# Side-chain replacements in a minibinder against a NucA/NucB domain protein

The target was a NucA/NucB deoxyribonuclease domain-containing protein from Bacteroides fragilis: MDVLGLKGCYLKEAEEGQSYKFVLQISKSEYPETTRHIQNAIKKGHPDVVTISRKGATDRRKEAIANTKTKKGRDRDEWPMAMFKEGGSGADIEYILPSDNRGAGSSIRAALSGCNDGDTIKIEIIK

The starting design was an 83-residue minibinder: NESVSESDMEIYMKKMAEAMKLIKEALKLLAKLDKLLPAEEMEKLIDKFNDALYFPLVGEMSKALKKVIKKLKKKIAEAEAKQ

The target site included a helical stretch bearing R61 and I65, another bearing R102, S106 and R109, the strand residue R76, and loops containing L6, R54, T70 and M83. The binder faced it with its first two helices and the loop after them. All structures and binding effects here were computed, with nothing measured experimentally.

Each mutant was compared with the parent sequence, meaning the best design up to that point.

## 1. Y12F and D34E

These helix 1 replacements were strongly disfavored by the calculation. Y12 had grazed target S113, while F12 had no lasting contact. E34 kept the salt bridge to target R102, but binder E40 lost its hydrogen bond to target T70. Neither replacement could be blamed individually, and both were dropped.

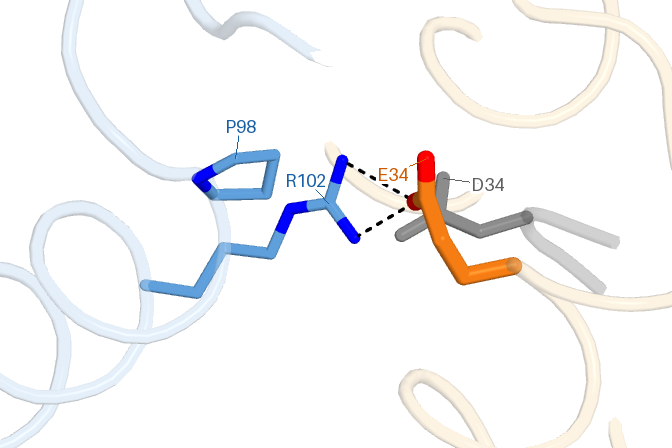
D34E near target P98 and R102, with the old side chain gray, the new one orange and target residues blue. Throughout, dashed lines are the polar contacts of just the one model drawn; the discussion ignores those that don't recur across predictions.

## 2. L53V

Predicted binding was weaker with L53V in helix 2. Leucine had rested against target S106 and R109; the shorter valine reached only R109, and binder E40's hydrogen bond to target T70 disappeared. Leucine stayed, its extra reach apparently useful.

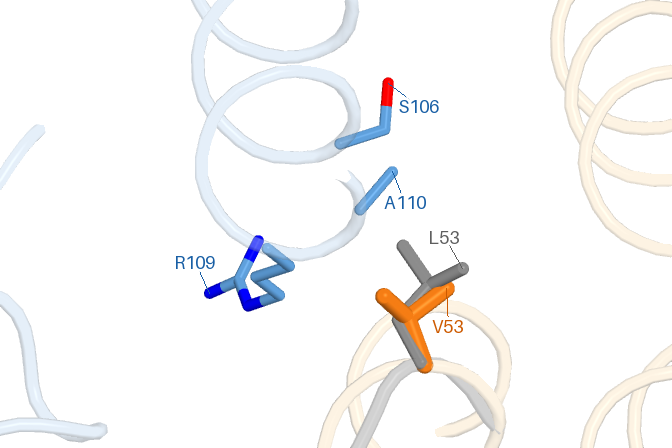
L53V beside target S106, R109 and A110.

## 3. I23L and K28Q

This helix 1 pair brought a predicted loss and was discarded. L23 sat against target S106, which isoleucine had only brushed along with A110. Position 28 made no lasting contact in either form. These contacts did not explain the loss.

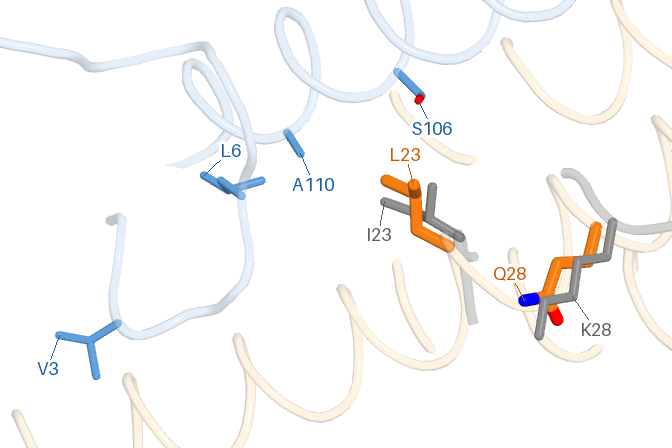
I23L and K28Q, with target V3, L6, S106 and A110.

## 4. L27Q and E43L

With L27Q in helix 1 and E43L in helix 2, the binder was far less likely to bind, by the model, and could not be placed reliably. The replacements removed a leucine lying against target R102 and a glutamate paired with target R61 and R76. Either could have mattered, and neither was kept.

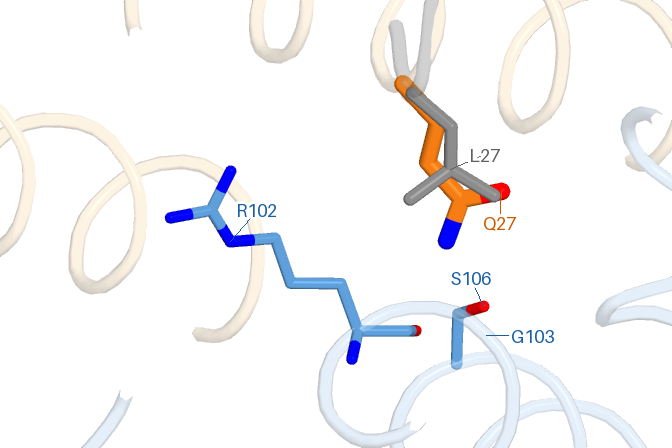
L27Q overlaid on the parent's pose, near target R102, G103 and S106.

## 5. E2P and Y54E

The modelled interface improved with E2P near the N-terminus and Y54E in the loop after helix 2. Position 2 had no lasting target contact. E54 preserved tyrosine's backbone hydrogen bond to target R54 and its packing with target R54, M83 and R109, though not A57. The hydrogen bond to R109 became a salt bridge, and binder D47 paired with target R61.

A carboxylate plausibly suited these arginines, although the replacements were not separated here. This mutant became the parent sequence.

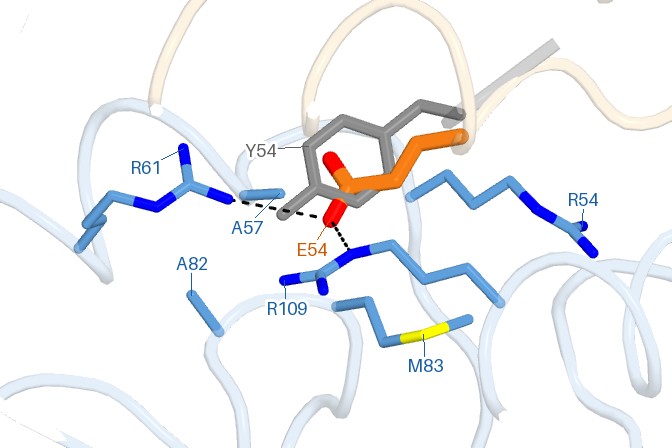
Y54E among target R54, A57, R61, M83 and R109.

## 6. D47F

The calculation favored D47F in helix 2. Aspartate's salt bridge to target R61 gave way to a ring lying against target R61, K62 and I65. Arginine and lysine have hydrocarbon stems, which with isoleucine probably offered a nonpolar surface. Binder D51 also gained a hydrogen bond to target T58, while binder I23 and N50 met target L6 and R61, respectively. F47 was carried forward.

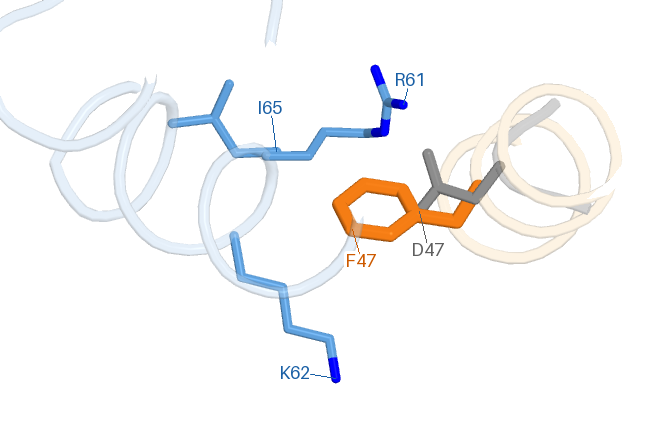
D47F beside target R61, K62 and I65.

## 7. N50Y

N50Y, also in helix 2, gave a predicted gain. Tyrosine maintained asparagine's packing with target R61 and R109 and added a hydrogen bond to target N101. Its ring and hydroxyl seemed suited to covering arginines while reaching a polar partner. Binder E54 shifted its packing from target A57 toward R54 and M83, and binder E43 and F47 lost contact with target T70 and K62, respectively. Y50 joined the parent sequence.

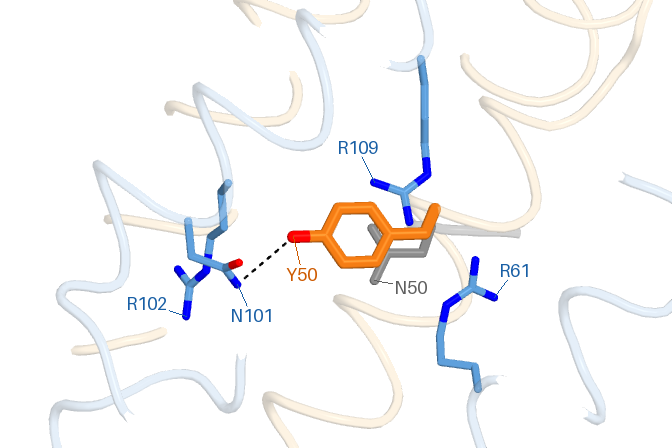
N50Y among target R61, N101, R102 and R109.

## 8. E40D

Predicted binding was essentially unchanged by E40D in helix 2. Glutamate had touched and hydrogen-bonded to target T70, which the shorter aspartate hardly reached. That bond therefore seemed dispensable, though the parent sequence kept E40.

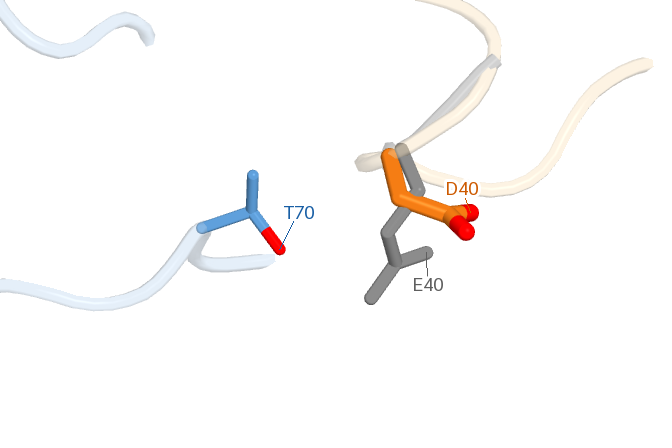
E40D beside target T70.

## 9. E40D and F49L

The calculation had no clear preference for this helix 2 pair. D40 again only skimmed target T70, and L49 had less contact with target S106 than phenylalanine did. Binder Y50 lost its hydrogen bond to target N101 but met G105, and binder P56 left target R54. With E40D neutral alone, F49L also appeared tolerated. Neither was adopted.

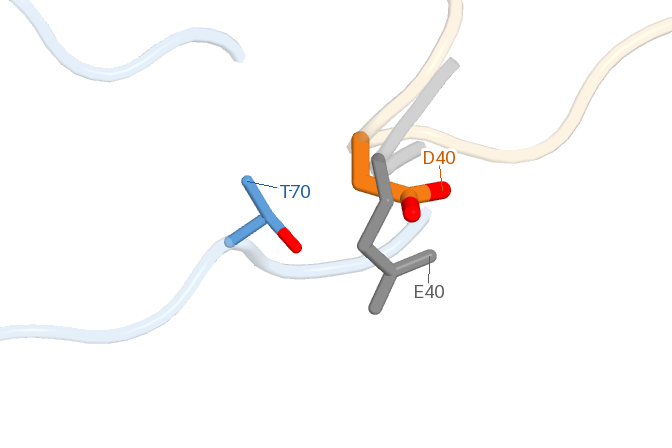
E40D in the double mutant, with target T70.

## 10. L27F and E54A

The modelled interface deteriorated sharply with L27F in helix 1 and E54A in the loop. F27 still lay against target R102, but alanine could not replace glutamate's salt bridges to target R61 and R109. The binder shifted, separating its F47 from target I65 and its Y50 from target R61 and N101. The pair was rejected without revealing each replacement's share.

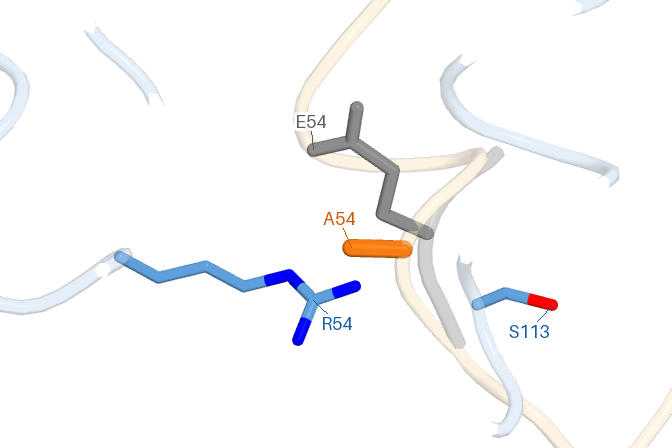
E54A near target R54 and S113, with the old binder overlaid on the new pose.

## 11. L27K

L27K in helix 1 caused a large predicted loss. Where leucine had nestled against target R102, lysine only grazed R102, G103 and S106, and binder E54 lost its packing with target R109. A positive charge beside arginine was probably unfavorable. Leucine remained.

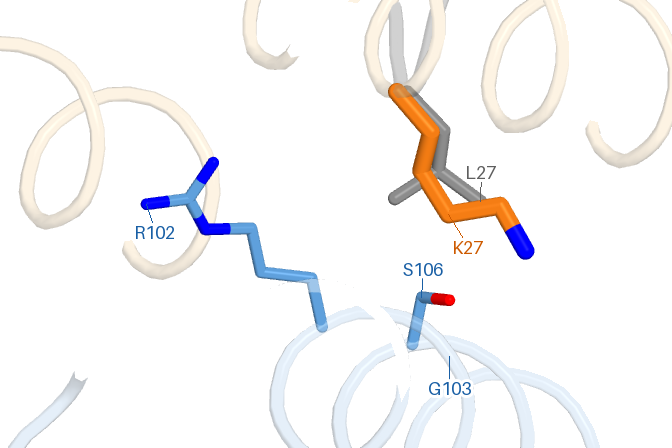
L27K near target R102, G103 and S106.

## 12. N1S and A77K

The model rated binding about the same with N1S at the N-terminus and A77K in helix 3. Neither position engaged the target before or after, and the parent sequence stood.

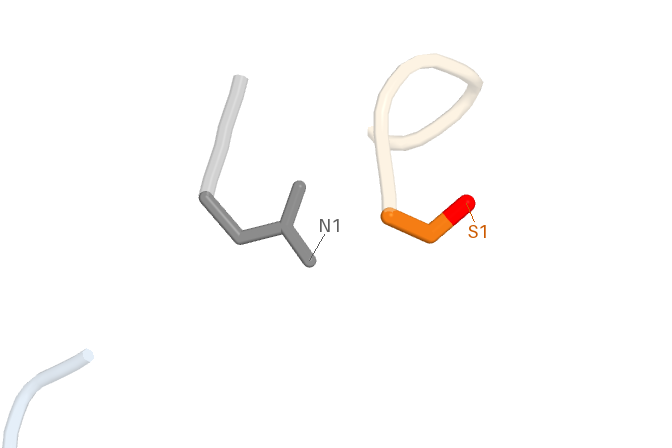
N1S with the old binder overlaid on the new pose and no target residue near enough to draw.

## 13. L27F

Predicted binding was much weaker with L27F alone. The helix 1 ring touched target G103 as well as R102, but binder Y50 lost its packing with target R61. Nonpolar character was apparently insufficient without leucine's size and shape. This rejected replacement might also have accounted for mutant 10's loss.

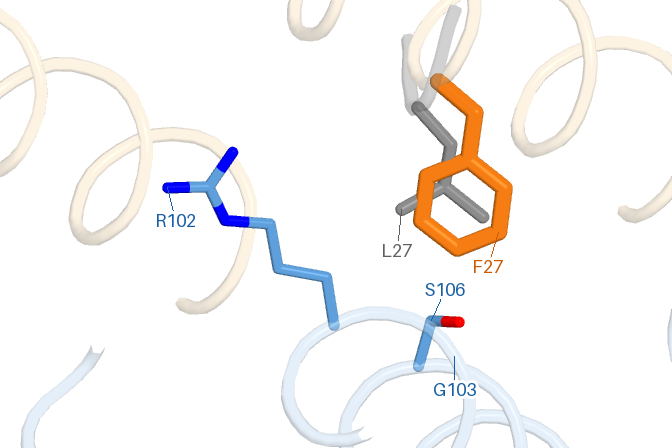
L27F beside target R102, G103 and S106.

## 14. M20Q

M20Q in helix 1 left the prediction level. Methionine had contacted target L4 and G5, whereas glutamine contacted L4 and L6. This loop seemed to accept a polar neighbor of similar length, but M20 was retained.

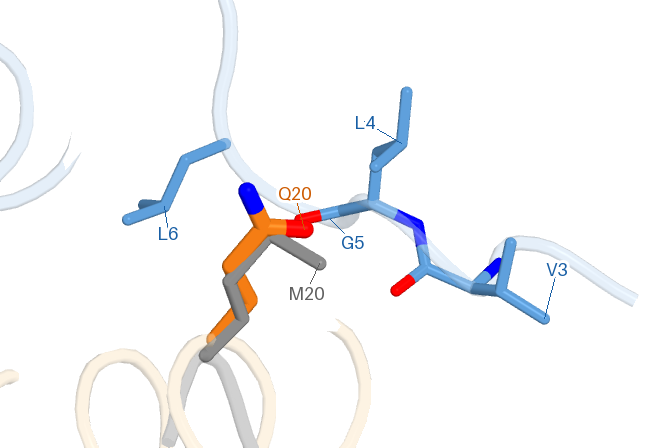
M20Q beside target V3, L4, G5 and L6.

## 15. M13L

Neither a predicted gain nor a loss followed M13L in helix 1. Methionine had no lasting target contact, and leucine merely brushed target M1 and L4, probably too lightly to matter. It was not carried forward.

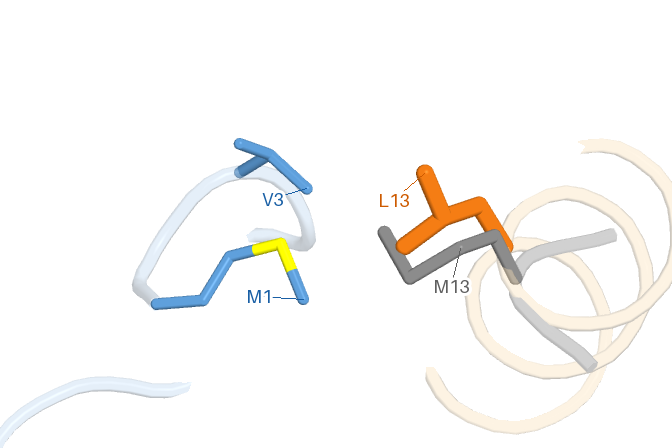
M13L near target M1 and V3.

## 16. N1S

On its own, N1S made no appreciable difference to predicted binding. Neither terminal residue held on to the target, and N1 stayed.

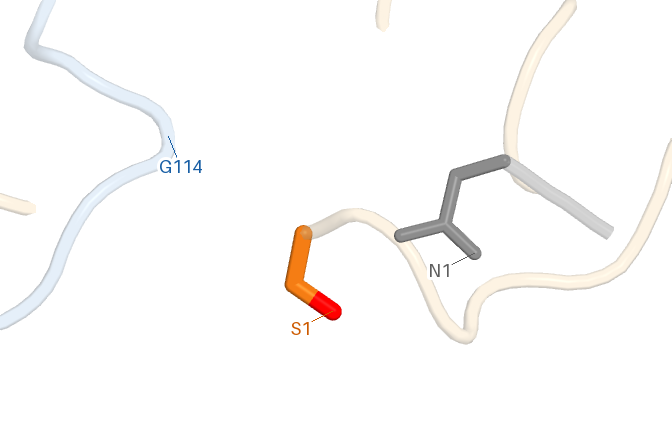
N1S near target G114, with the old binder overlaid on the new pose.

## 17. F47Q

F47Q in helix 2 was disfavored by the calculation. Glutamine left target I65 and scarcely met R61. Although binder E43 gained a salt bridge to R61, binder Y50 lost contact with target R61 and N101, and binder D51 lost its bond to target T58. Phenylalanine was kept, having outperformed both polar residues tried on this apparently nonpolar patch.

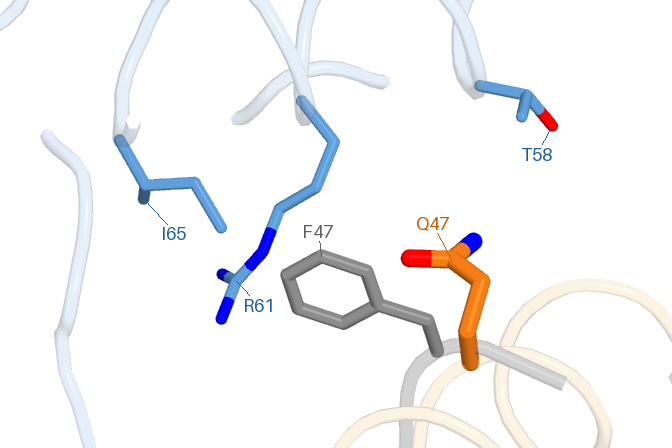
F47Q near target T58, R61 and I65.

## 18. E43Y

E43Y in helix 2 made binding far less likely, by the model. Glutamate had formed a salt bridge with target R76; with tyrosine, no dependable binding arrangement emerged. Lost charge, added bulk or both could have been responsible. E43 remained.

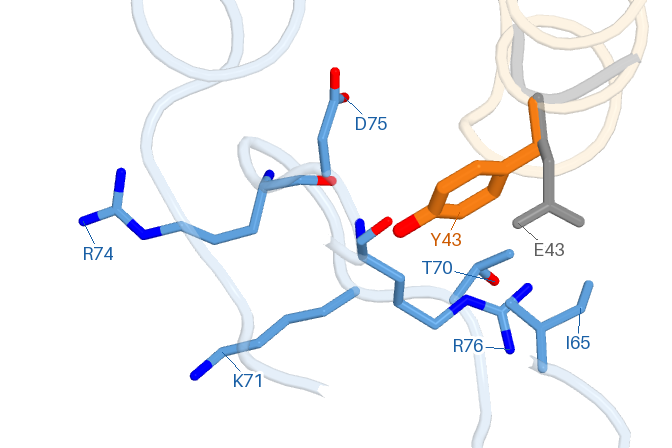
E43Y overlaid on the parent's pose, near target I65, T70, D75 and R76.

## 19. E54Y

Restoring the original loop residue with E54Y produced a large predicted loss. Glutamate's salt bridges to target R61 and R109 vanished, and tyrosine only skimmed target L4. As the binder shifted, its F47 left target I65 and its Y50 left target R61 and N101. Tyrosine had fitted the starting interface, so its suitability probably depended on its neighbors. E54 was retained.

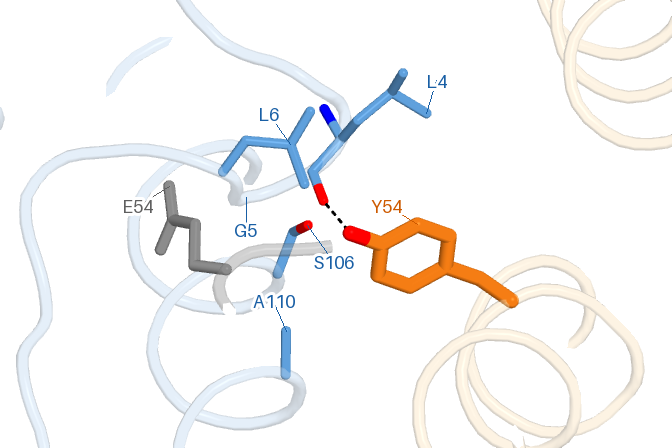
E54Y near target L4, L6, S106 and A110, with the old binder overlaid on the new pose.

## The final design and the target's preferences

The best design was mutant 7, carrying E2P, D47F, N50Y and Y54E: NPSVSESDMEIYMKKMAEAMKLIKEALKLLAKLDKLLPAEEMEKLIFKFYDALEFPLVGEMSKALKKVIKKLKKKIAEAEAKQ

Its predicted binding was much stronger than the starting design's, and its interface was modelled with confidence.

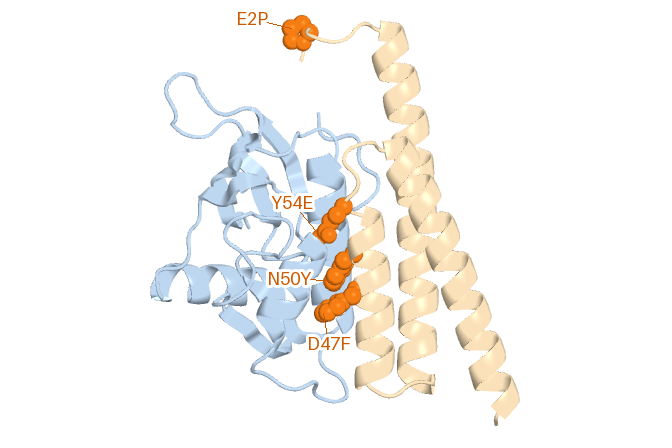
The final complex, with the target pale blue, the binder pale orange and side chains differing from the start as orange spheres.

The predictions favored a binder that met this target's arginines with both charge and packing. Glutamate was preferred at binder position 43, opposite target R76, and at 54, opposite target R61 and R109. Aromatic residues suited the helix between them: F47 against target R61 and I65, and Y50 against R61 and R109 with a hydrogen bond to N101. Leucine was preferred at 27, against target R102, and at 53, against target S106 and R109.

The calculations argued against lysine or phenylalanine at binder position 27, valine at 53, aspartate or glutamine at 47, and tyrosine at 43 or, in the final context, 54. Positions 1, 13, 20, 40, 49 and 77 tolerated the replacements tried, with no predicted gain.